# Mutating a nanobody against a Bacillota ferredoxin

The target is a ferredoxin from Bacillota: MKMNRNEMEALYAFGCPNLKATVERLRMVAALAPDPAAKKLFYMLSVKLSAEGVERWYRCFYRKLRVLKDRREGCYDETDED

The starting binder is a nanobody, numbered sequentially along its chain: QVQLQESGGGLVQPGGSLRLSCAASGDFGRGISVGWYRQAPGHQRELVAVKFLFLSAYYTESVKGRFTISRDNARKMVYLQMNSLKPEDTAVYYCNALRFPDDRTSSGLEKYWGQGTQVTVSS

Co-folded model of the target and the binder:
Amino acid sequence: MKMNRNEMEALYAFGCPNLKATVERLRMVAALAPDPAAKKLFYMLSVKLSAEGVERWYRCFYRKLRVLKDRREGCYDETDED
Amino acid sequence: QVQLQESGGGLVQPGGSLRLSCAASGDFGRGISVGWYRQAPGHQRELVAVKFLFLSAYYTESVKGRFTISRDNARKMVYLQMNSLKPEDTAVYYCNALRFPDDRTSSGLEKYWGQGTQVTVSS
Repeated sequence: MKMNRNEMEALYAFGCPNLKATVERLRMVAALAPDPAAKKLFYMLSVKLSAEGVERWYRCFYRKLRVLKDRREGCYDETDED
Repeated sequence: QVQLQESGGGLVQPGGSLRLSCAASGDFGRGISVGWYRQAPGHQRELVAVKFLFLSAYYTESVKGRFTISRDNARKMVYLQMNSLKPEDTAVYYCNALRFPDDRTSSGLEKYWGQGTQVTVSS
């Protein structure tokens, strides 16, 4: 599965290592977002992550995303380097 | 826990400007959105502006072009610049923040509110 930049940003901002919890989080954020484009982005990402087979690679993908993004965003979550 | 502290409210004449500040403390580094709401006497609390971390800001129609939300992530500050103020902008303004717990299994959403700051626009 390929993710575009906006989907990766949403996953970094709102996701967690647990796939089911991440899907639920994205649906909650979609409900709360007042902007139609944001609602669509979050909802459609939740659907994409619900596809068969995603659970096999999701956790590893999320952890790699966090490592890369945390270093870029200035260290709020650099605890894994302790 | 996230704690929110607003400041910058006050009395201003029509056409004037104010800048509201909201200081966030605690475990806000994983905060996902910040926003400003307002409540005038006899009215329901309404959304004024919201900023999700990586998206463009959203504004309610009545304030577009006059208000600007901004965020300083390094200082954990959120601002609302209010220009061309009108009497109908008179309200208590509340800072709001949303976050998810840093928990591998939790999908719970936490909502935080400040105590509010009064903005009064009158001659």

All complexes here are computer models, and the binding outcomes are predictions drawn from them, not measurements.

Mutant 1 combines F100D and S106Y in CDR3. F100 rests on target F14, R25 and V29, while the S106 backbone hydrogen-bonds to R25. This variant is predicted to bind less avidly than the starting design, which remains the running best. No reliable pose emerges. Burying aspartate against a largely nonpolar patch is probably costly, though the bulky tyrosine may contribute.

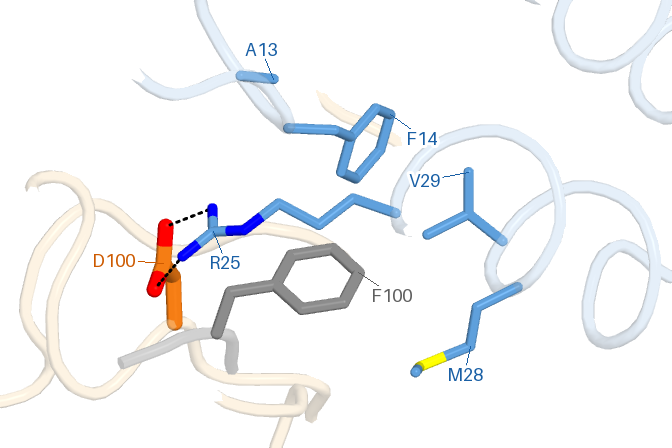
F100D near target F14, R25 and V29, with the old side chain gray, the new one orange and target residues blue. Here and below, any dashes link polar atoms that lie close in one sampled model; some don't hold up in repeat predictions, and the text doesn't count them.

Mutant 2 combines F52Y and L55F in CDR2 with F100E. F52 contacts target F14, V29 and A33, L55 contacts A38 and F42, and F100 covers F14, R25 and V29. After these mutations, predicted affinity is lower. The binder shifts: Y52 hydrogen-bonds to target D35, F55 moves to L41, and E100 only grazes R25. Pulling two rings off F14 and V29 plausibly outweighs the new contacts.

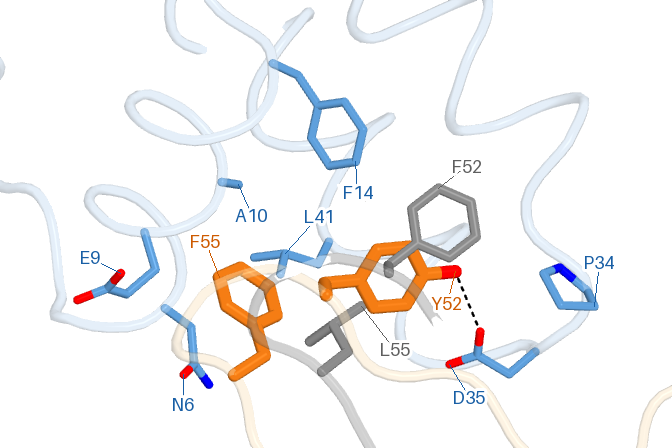
F52Y and L55F with target F14, P34, D35 and L41.

Mutant 3 makes P101D and T105S in CDR3. P101 only brushes target R25, and T105 brushes N18 and A21. The predicted takeaway is that binding holds steady, so the running best stays. S105 settles against N18, while D101 finds no lasting partner. Neither original side chain seems to have contributed much.

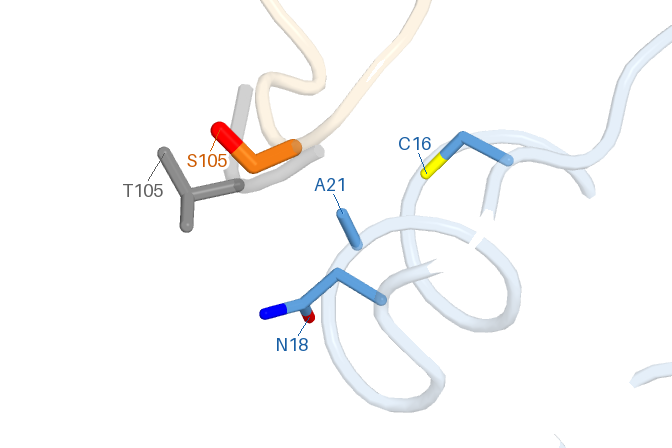
T105S beside target C16, N18 and A21.

Mutant 4 carries P101I, R104K and L109D, all in CDR3. P101 skims target R25, R104 skims C16 and P17, and L109 lies against M28. This variant is expected to bind far less avidly than the running best. Its pose is uncertain, but L109D is a reasonable suspect, since it replaces a hydrophobic contact with a charge.

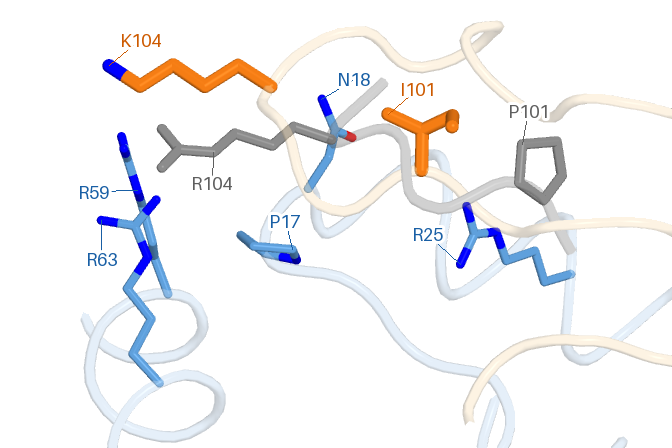
R104K and P101I with target P17, N18 and R25.

Mutant 5 joins I32N in CDR1 to F52I and L53A. I32 touches target F14, F52 touches F14, V29 and A33, and L53 touches A13. Afterward, predicted affinity is much higher, and this becomes the running best. N32 hydrogen-bonds to the target's A13 backbone, I52 meets F14, A33 and F42, and A53 meets F14. Binder R30 also gains a hydrogen bond to the target's Y12 backbone. Smaller side chains may let the loops seat more closely, but no single mutation can take the credit.

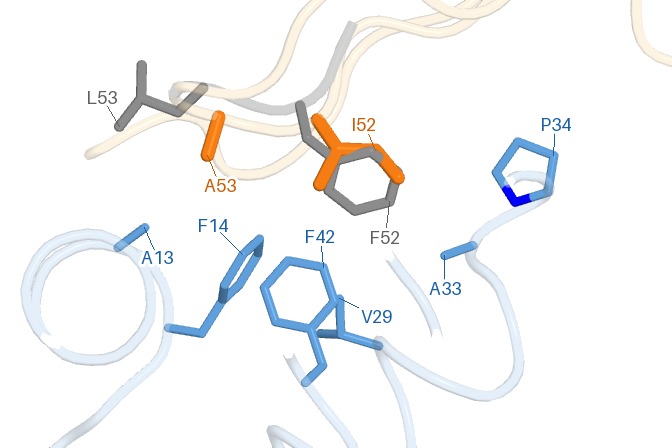
F52I and L53A among target A13, F14, A33 and F42.

Mutant 6 makes F54L, S106G and L109K. F54 in CDR2 now spans target N6, E9, A10 and L41, the S106 backbone bonds to R25, and L109 contacts M28. In the prediction, binding deteriorates sharply, and no dependable pose is found. A smaller side chain at 54, a floppier loop and a charge beside M28 could each hurt.

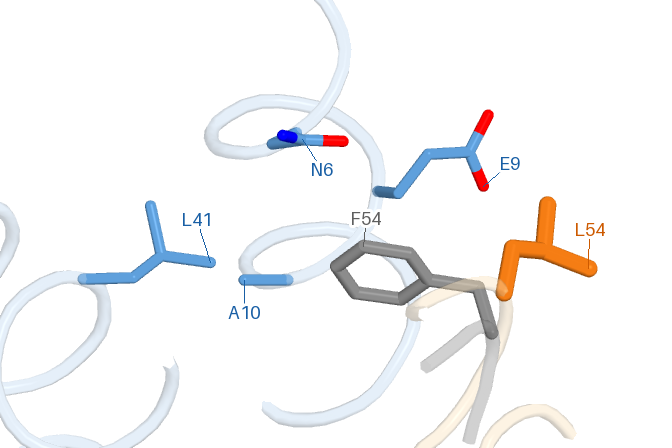
F54L with target N6, E9, A10 and L41.

Mutant 7 combines N32I, F100W and L109V. N32 bonds to the target's A13 backbone and touches F14, F100 covers F14, R25, M28 and V29, and L109 contacts M28. The variant is predicted to bind much less avidly than the running best. V109 still reaches M28, but W100 does not, and I32 loses the hydrogen bond. Hydrophobicity alone apparently cannot replace shape and polar pairing.

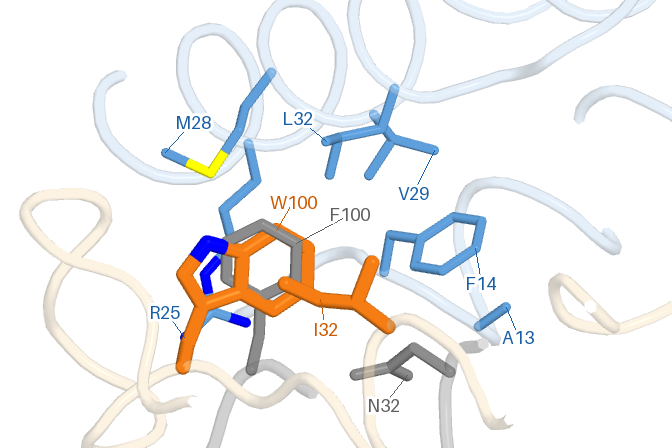
F100W and N32I around target A13, F14, R25, M28 and V29.

Mutant 8 carries F100Y, P101A and T105V. F100 sits on target F14, R25, M28 and V29, the P101 backbone bonds to R25, and T105 grazes N18 and A21. After these mutations, computed affinity is far lower. Contacts at 101 and 105 persist, whereas Y100 loses M28 and V29. This suggests that even one added hydroxyl fits the patch poorly.

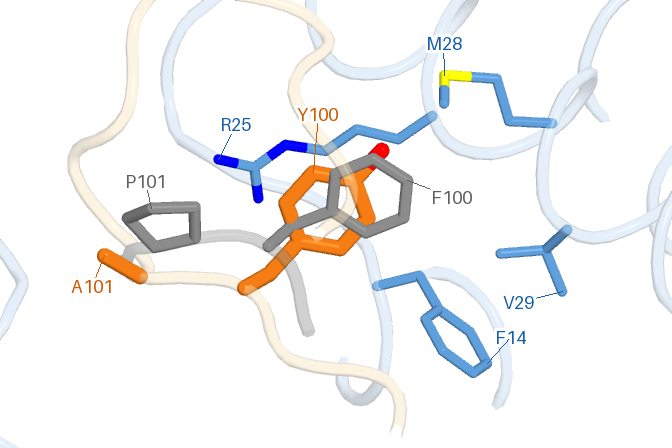
F100Y and P101A beside target F14, R25, M28 and V29.

Mutant 9 pairs R30E in CDR1 with Y58R in CDR2. R30 lies against target Y12 and bonds to its backbone, close to the like-charged R66. Y58 rests on target P34 and D35. The takeaway from modeling is that binding deteriorates greatly, with no trustworthy pose. Both new charges look complementary on paper, but they probably cannot repay the lost hydrogen bond and ring packing.

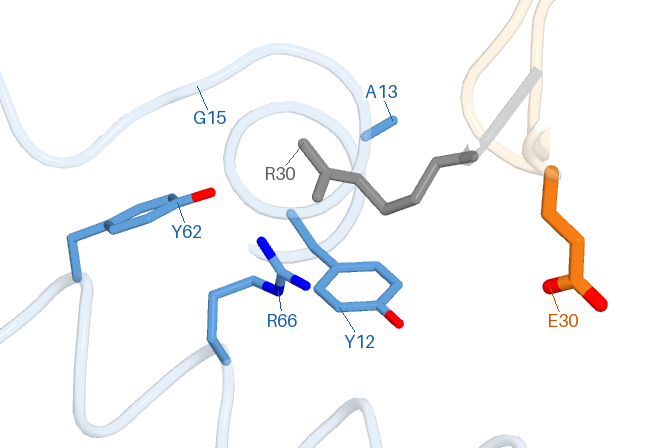
R30E, overlaid on the earlier design's pose, near target Y12 and R66.

Mutant 10 makes R30P, R104K and T105V. R30 holds target Y12, while R104 only skims C16 and T105 skims N18 and A21. This variant is expected to bind less avidly than the running best. P30 has no stable contact, and the pose shifts. V105 meets target K20 and A21, and CDR3 trades its hydrogen bonds to R25 and E24 for new ones to R25 and N18. The rearrangement may only partly offset losing Y12.

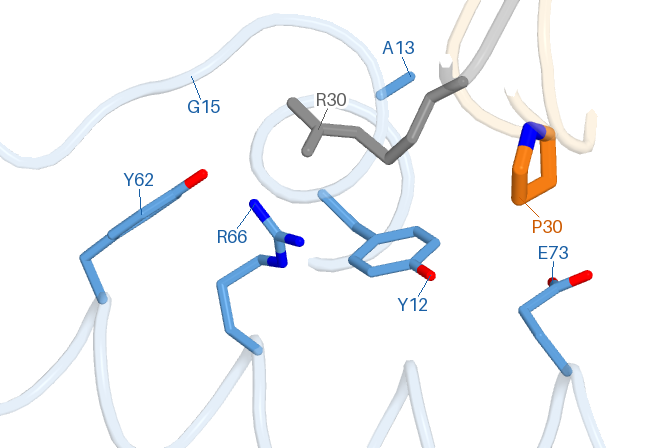
R30P near target Y12, A13 and R66.

Mutant 11 combines N32L, P101Q and S107N. N32 bonds to the target's A13 backbone, the P101 backbone bonds to R25, and S107 in CDR3 bonds to E24. Afterward, modeled affinity is much lower. Q101 and N107 preserve their bonds, while L32 touches F14 and V29 but cannot bond to A13. As in mutant 7, losing asparagine's polar contact is a plausible cause.

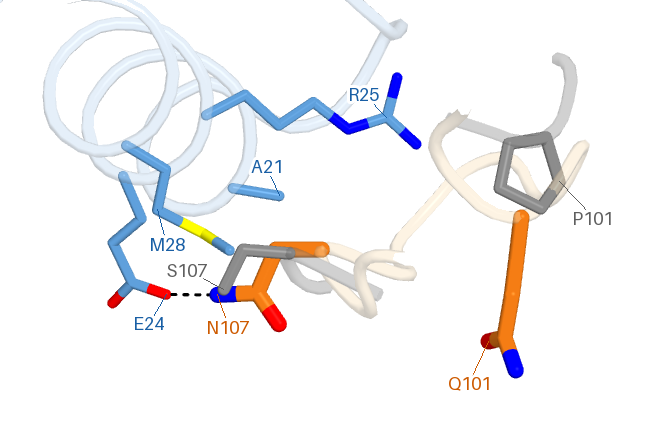
S107N and P101Q with target A21, E24 and R25.

Mutant 12 carries R30P, T105I and S106V. R30 engages target Y12, T105 grazes N18 and A21, and the S106 backbone bonds to R25. Here binding is predicted to deteriorate steeply. P30 and I105 make no lasting contact, and V106 merely brushes R25. Losing hydrogen bonds in two loops at once may explain the drop.

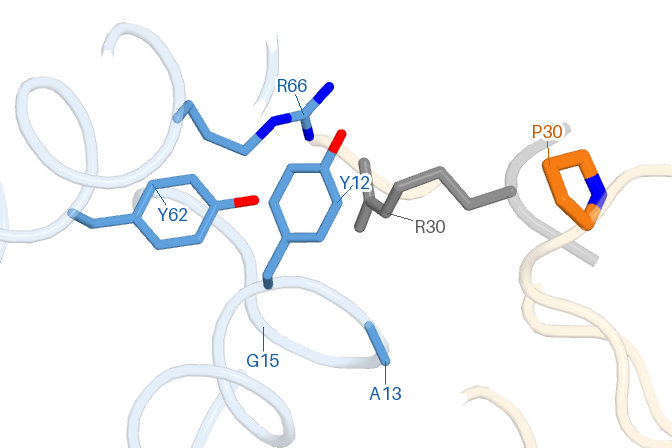
R30P with target Y12, G15 and Y62.

Mutant 13 pairs S33I in CDR1 with P101S. S33 has no consistent target contact, and P101 bonds to target R25 through its backbone. The variant is predicted to bind more avidly than the running best, and replaces it. I33 reaches target F14 and V29, S101 keeps the backbone bond, and binder L98 and T105 now meet L32 and N18, respectively. Isoleucine probably fills unused hydrophobic space, although it is not tested alone.

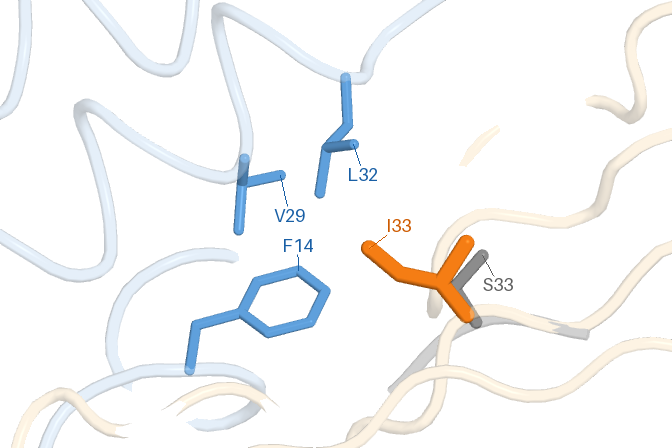
S33I beside target F14, V29 and L32.

Mutant 14 makes I33V and Y58L. I33 touches target F14 and V29, and Y58 touches P34 and D35. After these mutations, expected affinity is far lower. L58 keeps both partners, but V33 loses V29, and binder L98 loses target L32. Valine may be one carbon too short, though removing the tyrosine ring could also matter.

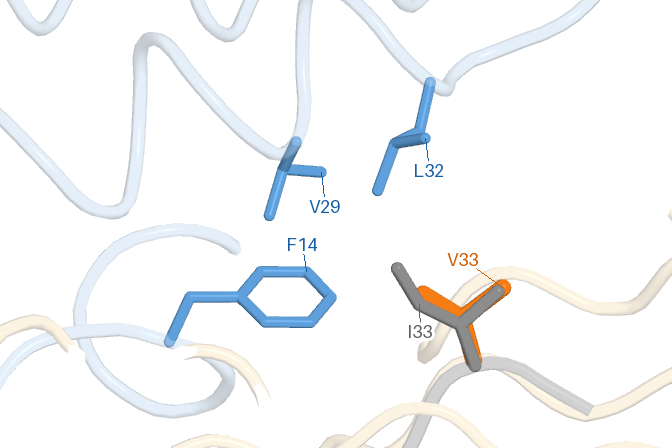
I33V beside target F14, V29 and L32.

Mutant 15 combines R30Y and F54L. R30 touches target Y12 and R66 and bonds to the Y12 backbone, while F54 spans N6, E9, A10 and L41. The predicted takeaway is that binding deteriorates markedly. The pose shifts, Y30 finds no steady partner, and L54 retains only E9. Both original residues may help hold the binder in place.

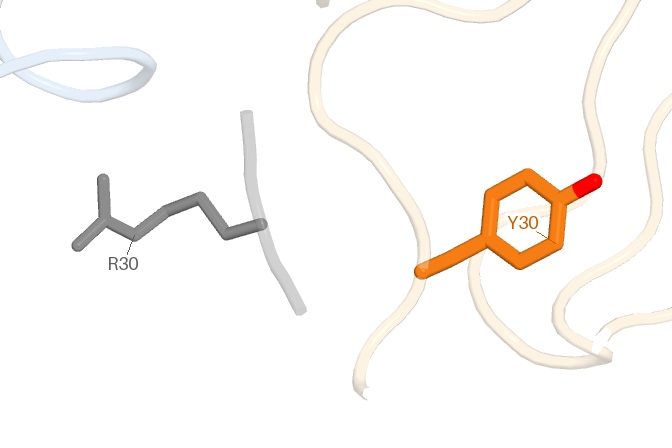
R30Y, with the earlier binder overlaid on the new pose and no target residue near enough to draw.

Mutant 16 carries L98K, R104P and T105N in CDR3. L98 contacts target L32, R104 touches P17 and shares a backbone hydrogen bond with N18, and T105 touches N18. This variant is expected to bind more avidly than the running best, and takes its place. In a shifted pose, K98 still meets L32, P104 rests on P17, and N105 hydrogen-bonds to N18. Proline may stiffen the loop while asparagine supplies a polar partner, but the contacts do not show what lysine adds.

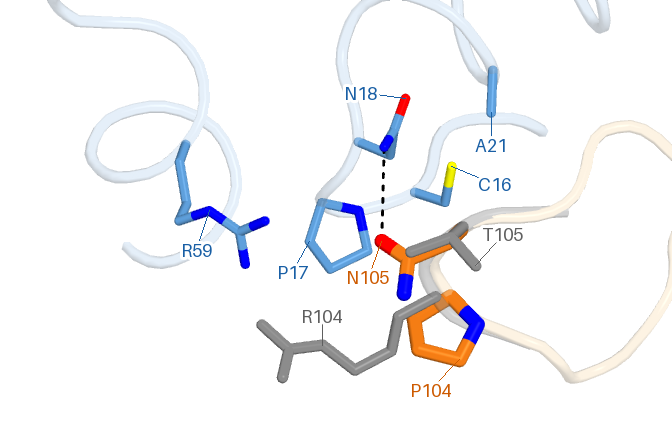
R104P and T105N with target C16, P17, N18 and A21.

Mutant 16 is the overall best, with a confidently modeled interface and far stronger predicted binding than the start. It accumulates I32N, S33I, F52I, L53A, L98K, P101S, R104P and T105N: QVQLQESGGGLVQPGGSLRLSCAASGDFGRGNIVGWYRQAPGHQRELVAVKIAFLSAYYTESVKGRFTISRDNARKMVYLQMNSLKPEDTAVYYCNAKRFSDDPNSSGLEKYWGQGTQVTVSS

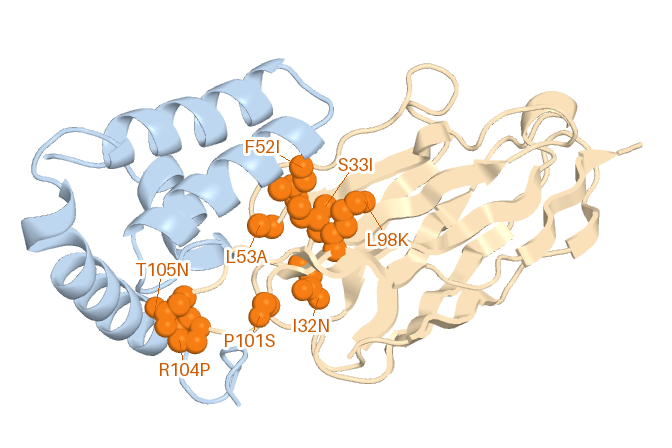
The final complex, with the target pale blue, the binder pale orange and side chains that differ from the start as orange spheres.

The predictions favor closely fitted nonpolar side chains around target F14 and V29: isoleucine at binder positions 33 and 52, alanine at 53 and phenylalanine at 100. They also favor keeping F54 against target A10 and L41, L55 against A38 and F42, L109 against M28, and L47, V50 and Y58 around P34.

Around this core, the favored polar contacts are binder R30 to the target's Y12 backbone, N105 to N18, S107 to E24, and the CDR3 backbone to R25. Asparagine is also favored at 32, although its bond to target A13 is not evident in the final model.

The predictions argue against charges or larger rings at 100, charges at 109, aliphatic residues at 32, shrinking 33 or 54, and replacing R30 or Y58. Because every mutant changes several residues, these preferences are inferences from combinations.